The starting design is a 76-residue minibinder that sits against its target, Activator of Hsp90 ATPase homologue 1/2-like C-terminal domain-containing protein, mainly through its N-terminal loop and its first and third helices.

Target sequence: MNDTTYTDAELAELDRIARQIDIDAPAERVWELIVRPGWYVNDGAVEADPDLRYEGDVAVVHHPTLGEFRFRTVELDKPRYAAFRWIGTPFRDESTPSTLVEFWIDERDGGGVTLRVVESGFSGLADDPAAWLKEREGNDKGWLAELEAAKVFVEKSAPAPTTRP

Starting design: MISIELLVIIAVFLLDIQQRMKKGTLTEEEFERELEEFKKEFREESGGTEIGEETLAQVEEKARALFEEYLRRKAQ

Here is the predicted structure of the unmutated complex.
């Protein structure tokens, strides 16, 4: 059996993803992207003109092939923190528990920011750790790609920063 | 976040059958073969987990609904 026996402490550590990237742009410019629910639903590049609508407090992002993805904003603390729940996909029942996605934007001393993402709560997706660890694995690869896409998008379009004391 | 690898596998399959249906060239035998090949590829990537099987069932349901509508349209 290739399955690894994990301790409880190891499973708790694996119940989250934490990734980050440095972006050479002001926090407000990065915020304009990050505050947009589901900006990471794409084919490897951030969509400048997404098909996004709202059904009450639920953001619905339409992918032309895959269908509709649903998000709820949990908290916004502009321009440093945003949190969302991924509450529906075209292929999973909305009643299924969801992960929490959190973003931090930390200004760097030399200019630009560090954008951090933490996704957590995979253990709530299934009783069997093999199942939710597989979901984690896919999402971890996804965050690496999507953070790079965010960097490319923001830096390509960034205006000169305006700082007000 | 949803696994990009699984999303790509799903998107490629759905685009392929929809393109063939738009051209009017998809037979029932070809549809069933493509669906079985897709399910095999999906399971190899998903590892056959309960989450993966739930997703696969919904994708299959969508694909079959598209094919049934295609057949209905052709019969007119």
């Amino acid at each position: 059996m290739n399955d690894t026996t994990y301790t409880d402490a190891e499973l708790a550590e694996l119940d989250r993803i934490a990734r980050q990237i440095d972006i050479d742009a002001p926090a407000e410019r990065v915020w304009e992207l990050i505050v947009r629910p589901g900006w990471y639903v794409n084919d490897g590049a951030v969509e400048a003109d997404p098909d996004l609508r709202y059904e009450g407090d639920v953001a619905v992002v339409h992918h032309p092939t895959l269908g509709e993805f649903r998000f709820r904003t949990v908290e916004l603390d502009k321009p440093r923190y945003a949190a969302f729940r991924w509450i529906g996909t075209p292929f999973r029942d909305e009643s299924t528990p969801s992960t929490l996605v959190e973003f931090w934007i930390d200004e760097r001393d030399g200019g630009g920011v560090t954008l951090r993402v933490v996704e957590s709560g995979f253990s709530g997706l299934a009783d069997d750790p093999a199942a939710w660890l597989k979901e984690r694995e896919g999402n971890d690869k996804g965050w690496l790609a999507e953070l790079e896409a965010a960097k490319v998008f923001v830096e390509k379009s960034a205006p000169a920063p305006t700082t007000r004391p | 976040m949803i696994s990009i690898e699984l999303l790509v596998i799903i998107a490629v399959f759905l685009l392929d059958i929809q393109q063939r249906m738009k051209k009017g060239t998809l037979t029932e035998e070809e549809f069933e073969r493509e669906l079985e090949e897709f399910k095999k590829e999906f399971r190899e990537e998903s590892g056959g987990t309960e989450i993966g099987e739930e997703t696969l069932a919904q994708v299959e349901e969508k694909a079959r609904a598209l094919f049934e509508e295609y057949l209905r349209r052709k019969a007119q």

All structures and binding effects described here are computed predictions, not experimental findings.

The binder's Met1, Ile2 and Ser3 rest on the target's Trp86, Thr89 and Gly138, respectively. In helix 1, Ile4 meets target Gly142, while Leu7, Ile10, Ala11 and Leu14 cover a patch formed by target Thr65, Leu66, Phe69 and Phe91. The binder's Glu45, Thr49 and Ile51 lie along the target's stretch from Leu125 to Glu135, and Thr55, Gln58 and Val59 of helix 3 gather around target Phe91. This design is the first lead.

With phenylalanine in place of the binder's Glu50, predicted binding appears diminished. The glutamate, in helix 3, only grazes target Ala126 and Ala131, and the variant cannot be placed on the target with confidence. Such marginal contacts do not explain the loss.

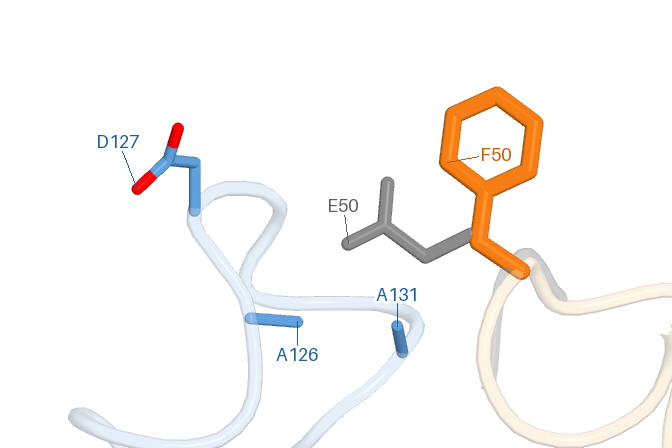
Phenylalanine (orange) in place of Glu50 (gray), overlaid on the earlier pose, with target Ala126, Asp127 and Ala131 in blue. Each close-up shows one of several predicted models, with close polar atoms joined by dashes; some don't hold up in repeat predictions, and the text doesn't count them.

Aspartate in place of Glu5, together with valine in place of Thr49, is predicted to be affinity-reducing. Glu5 in helix 1 brushes target Gly138 and Lys141, while the loop residue Thr49 leans on target Ala131 and Lys134. One change shortens an acid and the other removes a hydroxyl, but no reliable pose emerges, and either could be responsible.

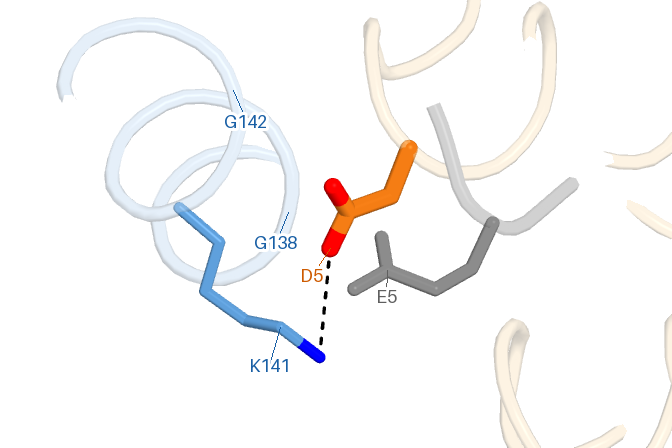
Aspartate in place of Glu5, near target Gly138, Lys141 and Gly142.

Threonine in place of Glu5 leaves modelled binding flat against the current lead. The threonine hydrogen-bonds to the backbone of target Gly138, and binder Glu54 gains a salt bridge with target Arg92. Exposed polar bonds compete with water, which may be why they add little here. Glu5 stays.

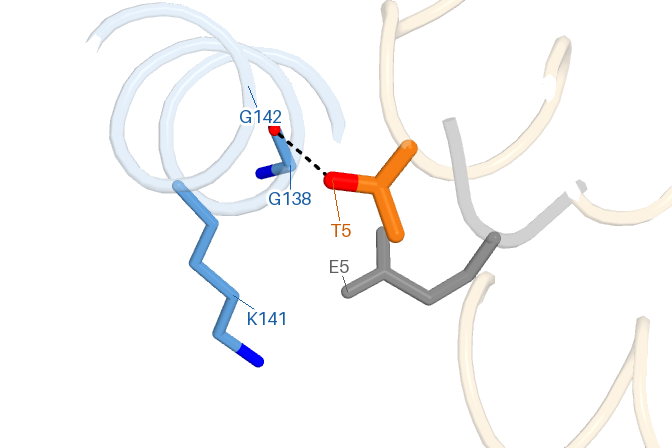
Threonine in place of Glu5, beside target Gly138, Lys141 and Gly142.

Swapped into the current lead, tyrosine in place of Met1 and glutamate in place of Leu7 impair predicted binding. Met1 lies on target Trp86 and Leu7 on target Leu66 and Phe69, whereas the variant has no dependable placement. A charge on that hydrophobic patch is a plausible cost, although the tyrosine may contribute too.

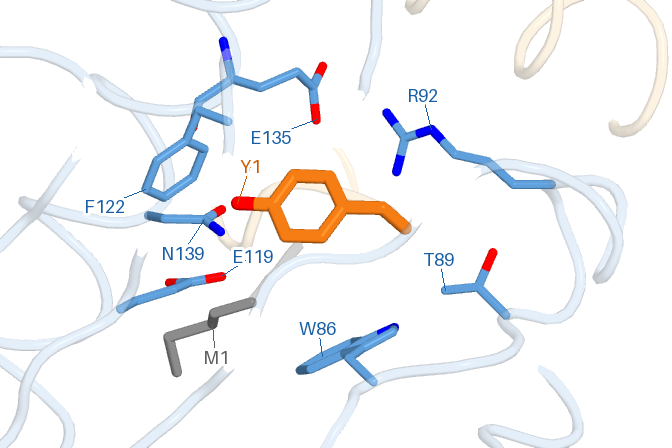
Tyrosine in place of Met1, overlaid on the earlier pose, among target Trp86, Glu119 and Phe122.

With histidine in place of Gln58, computed binding appears unaffected. Both residues rest against target Phe91 from helix 3, and histidine adds a hydrogen bond to that residue's backbone. The shared packing seems to be enough, and the change is not kept.

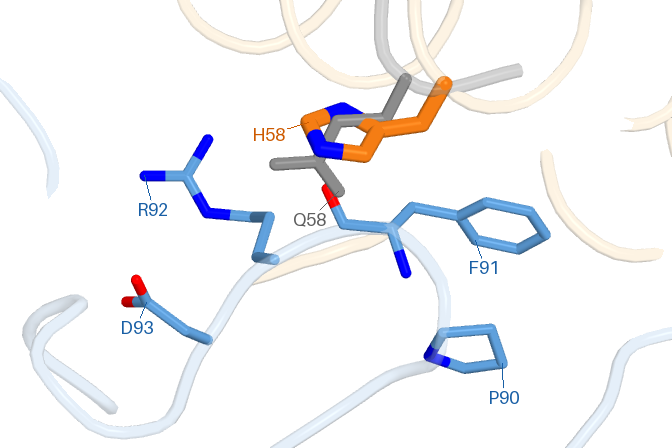
Histidine in place of Gln58, beside target Pro90, Phe91, Arg92 and Asp93.

Arginine in place of Ile4 is modelled as affinity-enhancing. It preserves the contact with target Gly142 and reaches target Glu146 to form a salt bridge, while binder Glu54 pairs with target Arg92. That second bridge also appears with Thr5, to no evident benefit, so the arginine's own charge pairing is the likelier explanation. This variant becomes the current lead.

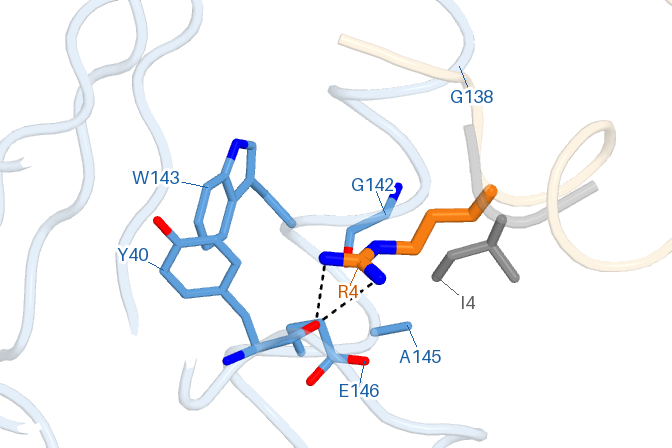
Arginine in place of Ile4, with target Tyr40, Gly142, Trp143 and Glu146.

Threonine in place of Met1 and histidine in place of Ile51 send predicted binding far below the current lead. In the lead, Met1 only skims target Trp86 and its neighbours, while Ile51 in helix 3 nestles against target Leu125, Ala126, Ala131 and Glu135. The variant's pose is uncertain. Both changes make a hydrophobic position more polar, which may undermine packing.

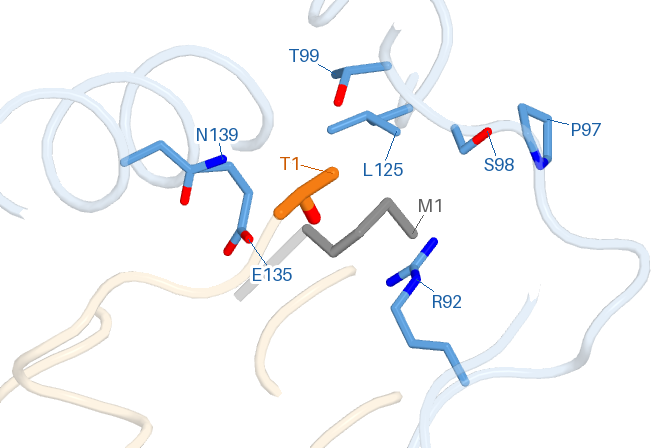
Threonine in place of Met1, overlaid on the earlier pose, near target Ser98, Thr99 and Leu125.

Introduced into the current lead, arginine in place of Leu15 boosts predicted binding. The leucine, in helix 1, hardly reaches target Thr65, but the longer, positive arginine forms a salt bridge with target Asp43. Elsewhere, binder Lys62 settles on target Phe91, and Glu54 loses its bridge to target Arg92. A nearly idle position seems to have found a complementary charge, and Arg15 is carried forward.

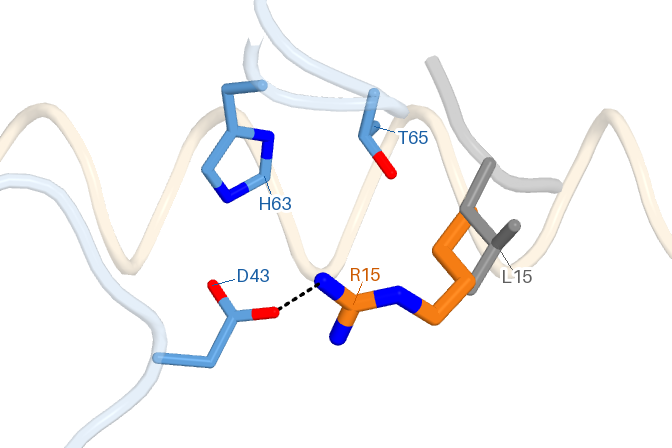
Arginine in place of Leu15, with target Asp43, His63 and Thr65.

With aspartate in place of Met1 and glutamine in place of Arg15, modelled binding appears greatly diminished. Asp1 keeps contact with target Trp86 and hydrogen-bonds to Thr99, but brings its negative charge close to the target's Glu119. Gln15 trades the bridge to target Asp43 for packing and a hydrogen bond with Thr65. Repulsion and lost attraction could both contribute, and contacts along binder helix 3 shift as well.

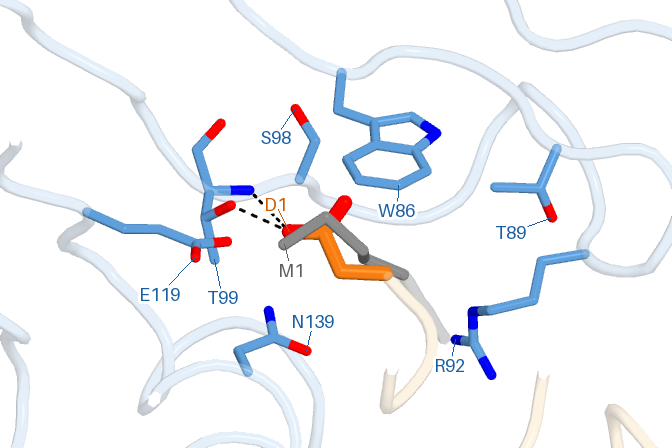
Aspartate in place of Met1, among target Trp86, Thr99 and Glu119.

Proline in place of Met1, paired with methionine in place of Ile51, is computed to be affinity-enhancing. Pro1 extends the contact with target Trp86 to Ser98, Thr99 and Leu125, and its backbone hydrogen-bonds to target Arg92. Met51 keeps target Leu125 and Glu135 while exchanging Ala126 and Ala131 for Arg92. Binder Thr55 gains a bond to the backbone of target Phe91, though the binder's loops give up some other contacts. A closer fit around target Arg92 and Leu125 may explain the gain, and both changes enter the lead.

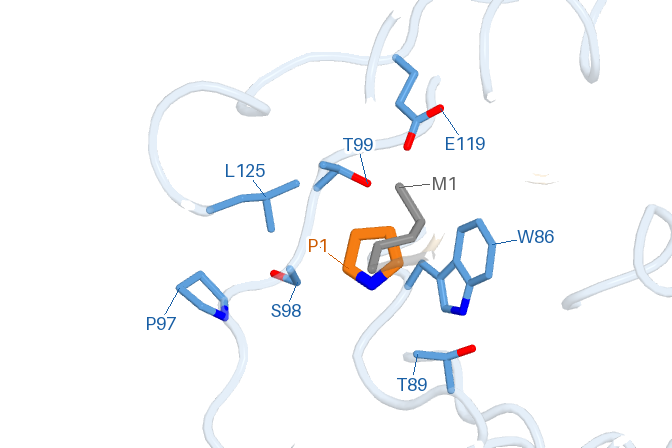
Proline in place of Met1, with target Trp86, Ser98, Thr99 and Leu125.

Glutamine in place of Met51 brings expected binding down from the current lead. It still touches target Arg92 but loses Leu125 and Glu135, and a new hydrogen bond from binder Arg4 to the backbone of target Asn42 does not compensate. Because the two side chains are similar in length, this single change suggests that position 51 needs hydrophobic character.

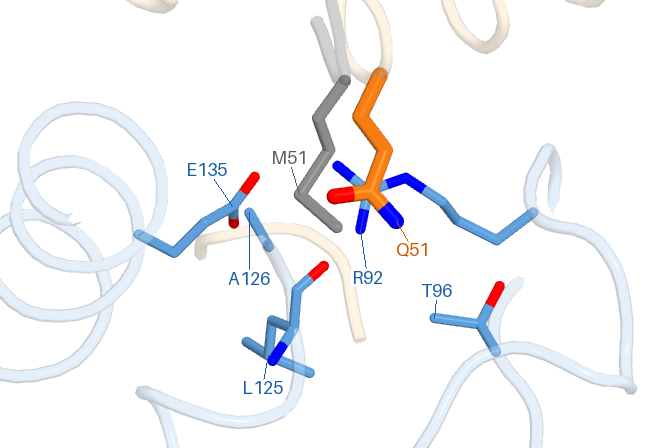
Glutamine in place of Met51, near target Arg92, Leu125 and Glu135.

Placed in the current lead, tyrosine in place of Ile2 and histidine in place of Glu5 weaken predicted binding. Tyr2 keeps target Thr89 and Arg92 but exchanges Trp86 for Thr96, and position 5 moves from target Lys141 to Gly138. The binder's backbone gains hydrogen bonds to target Asn139, while Pro1 loses its bond to target Arg92. The bulky ring may unsettle the loop, or removing an acid beside a lysine may carry a cost.

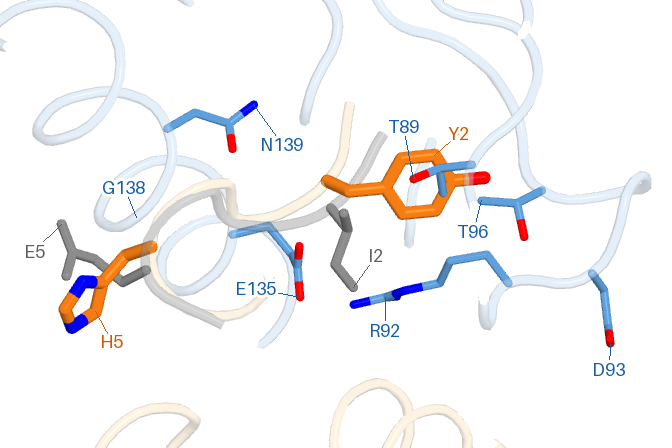
Tyrosine in place of Ile2 and histidine in place of Glu5, with target Thr89, Arg92, Thr96, Gly138 and Asn139.

With phenylalanine in place of Arg4 and arginine in place of Lys62, predicted binding appears enhanced. Phe4 gives up the bridge to target Glu146, retains the Gly142 contact and the backbone bond to Asn139, and now fits against target Tyr40, Trp86, Asn139 and Trp143. In helix 3, Arg62 keeps the lysine's contacts with target Phe91 and the Thr65 backbone, adding a hydrogen bond to the Leu66 backbone. A ring plausibly suits the aromatic pocket, and arginine offers more hydrogen-bond donors, but their contributions cannot be separated. Both join the lead.

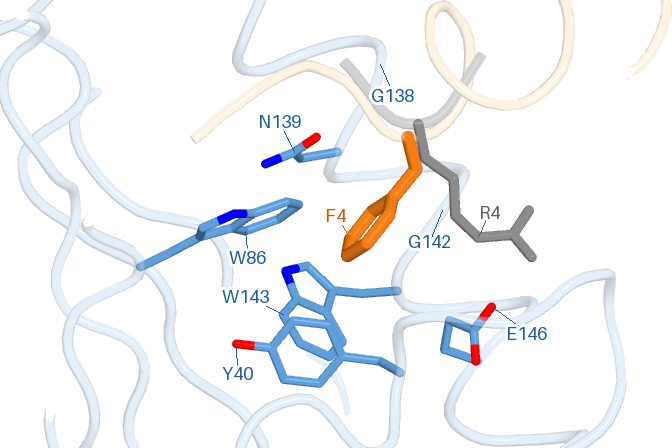
Phenylalanine in place of Arg4, among target Tyr40, Trp86, Gly142 and Trp143.

Tyrosine in place of Pro1, along with tyrosine in place of Ser46, is predicted to be affinity-reducing. Tyr1 loses target Ser98 but reaches Glu119, Phe122 and Glu135, and hydrogen-bonds to target Glu119 and Asn139. In helix 2, Tyr46 rests on target Lys134, which serine scarcely meets. The contacts grow richer, so they do not account for the decline.

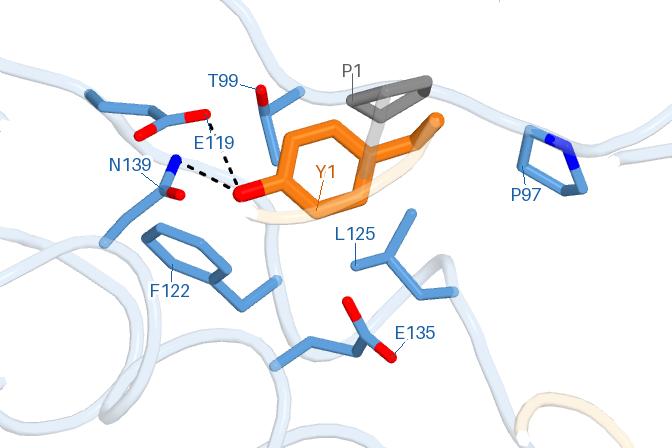
Tyrosine in place of Pro1, with target Thr99, Glu119, Phe122 and Asn139.

Isoleucine in place of Thr49 and valine in place of Thr55 take computed binding sharply down from the current lead. Position 49 touches target Ala131 either way. Valine resembles threonine in shape but lacks its hydroxyl, and position 55 loses its hydrogen bonds to target Arg92 and the Phe91 backbone. Binder Pro1 also loses its contacts with target Trp86, Arg92 and Ser98. The missing hydroxyl at 55 is a reasonable suspect, though it is not tested alone.

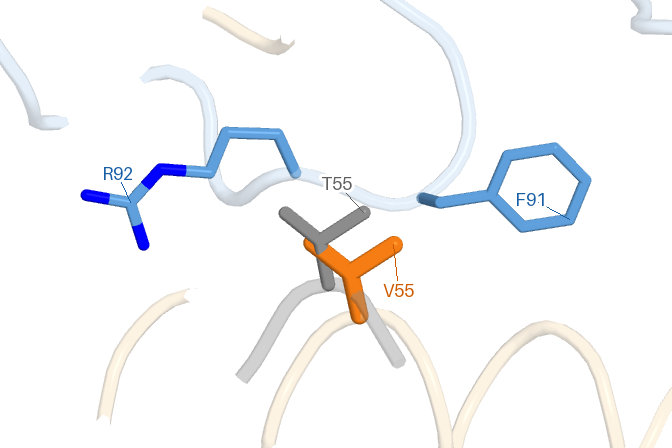
Valine in place of Thr55, beside target Phe91 and Arg92.

Swapped into the current lead, methionine in place of both Ile2 and Leu7 does not appreciably alter modelled binding. Met2 holds the same target Thr89 and Arg92, while Met7 keeps target Phe69 and trades Leu66 for Trp86. Binder Glu5 slips off target Lys141. Similar hydrophobic side chains seem tolerated here, and the lead is unchanged.

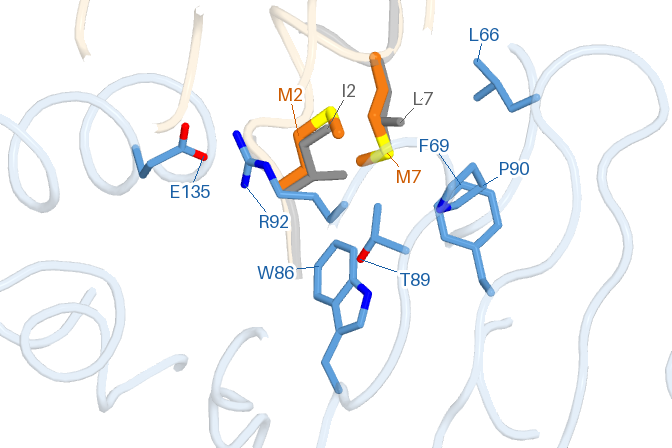
Methionine in place of Ile2 and Leu7, with target Leu66, Phe69, Trp86, Thr89 and Arg92.

The best design overall carries Pro1, Phe4, Arg15, Met51 and Arg62. It is predicted to bind far better than the start, with a confidently modelled interface.

Final design: PISFELLVIIAVFLRDIQQRMKKGTLTEEEFERELEEFKKEFREESGGTEMGEETLAQVEERARALFEEYLRRKAQ

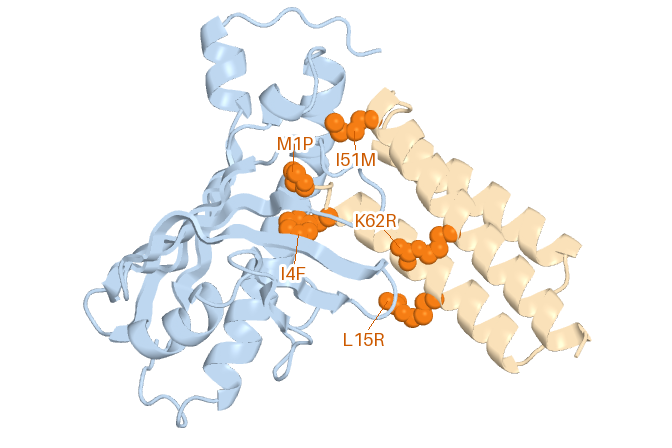
The final complex, with the target in pale blue, the binder in pale orange and side chains that differ from the start as orange spheres.

For this target, the predictions favor a binder with nonpolar anchors: proline at position 1 against target Trp86 and Leu125, an aromatic ring at 4 among target Tyr40, Trp86 and Trp143, and a hydrophobic chain such as methionine at 51. Medium-sized hydrophobic residues suit binder positions 2 and 7, with helix 1 covering target Leu66 and Phe69. Around these, they favor specific polar partners: a positive charge at 15 for target Asp43, a hydroxyl at 55 for target Phe91 and Arg92, and hydrogen-bond donors at 62 for the backbone of target Thr65 and Leu66.

The clearest thing to avoid is a polar replacement at binder position 51. Paired changes argue more tentatively against acids at 1 or 7, tyrosine at 1 or 2, and losing either the charge at 15 or the hydroxyl at 55. Large rings at the binder's marginal positions 46 and 50 also accompany weaker predicted binding.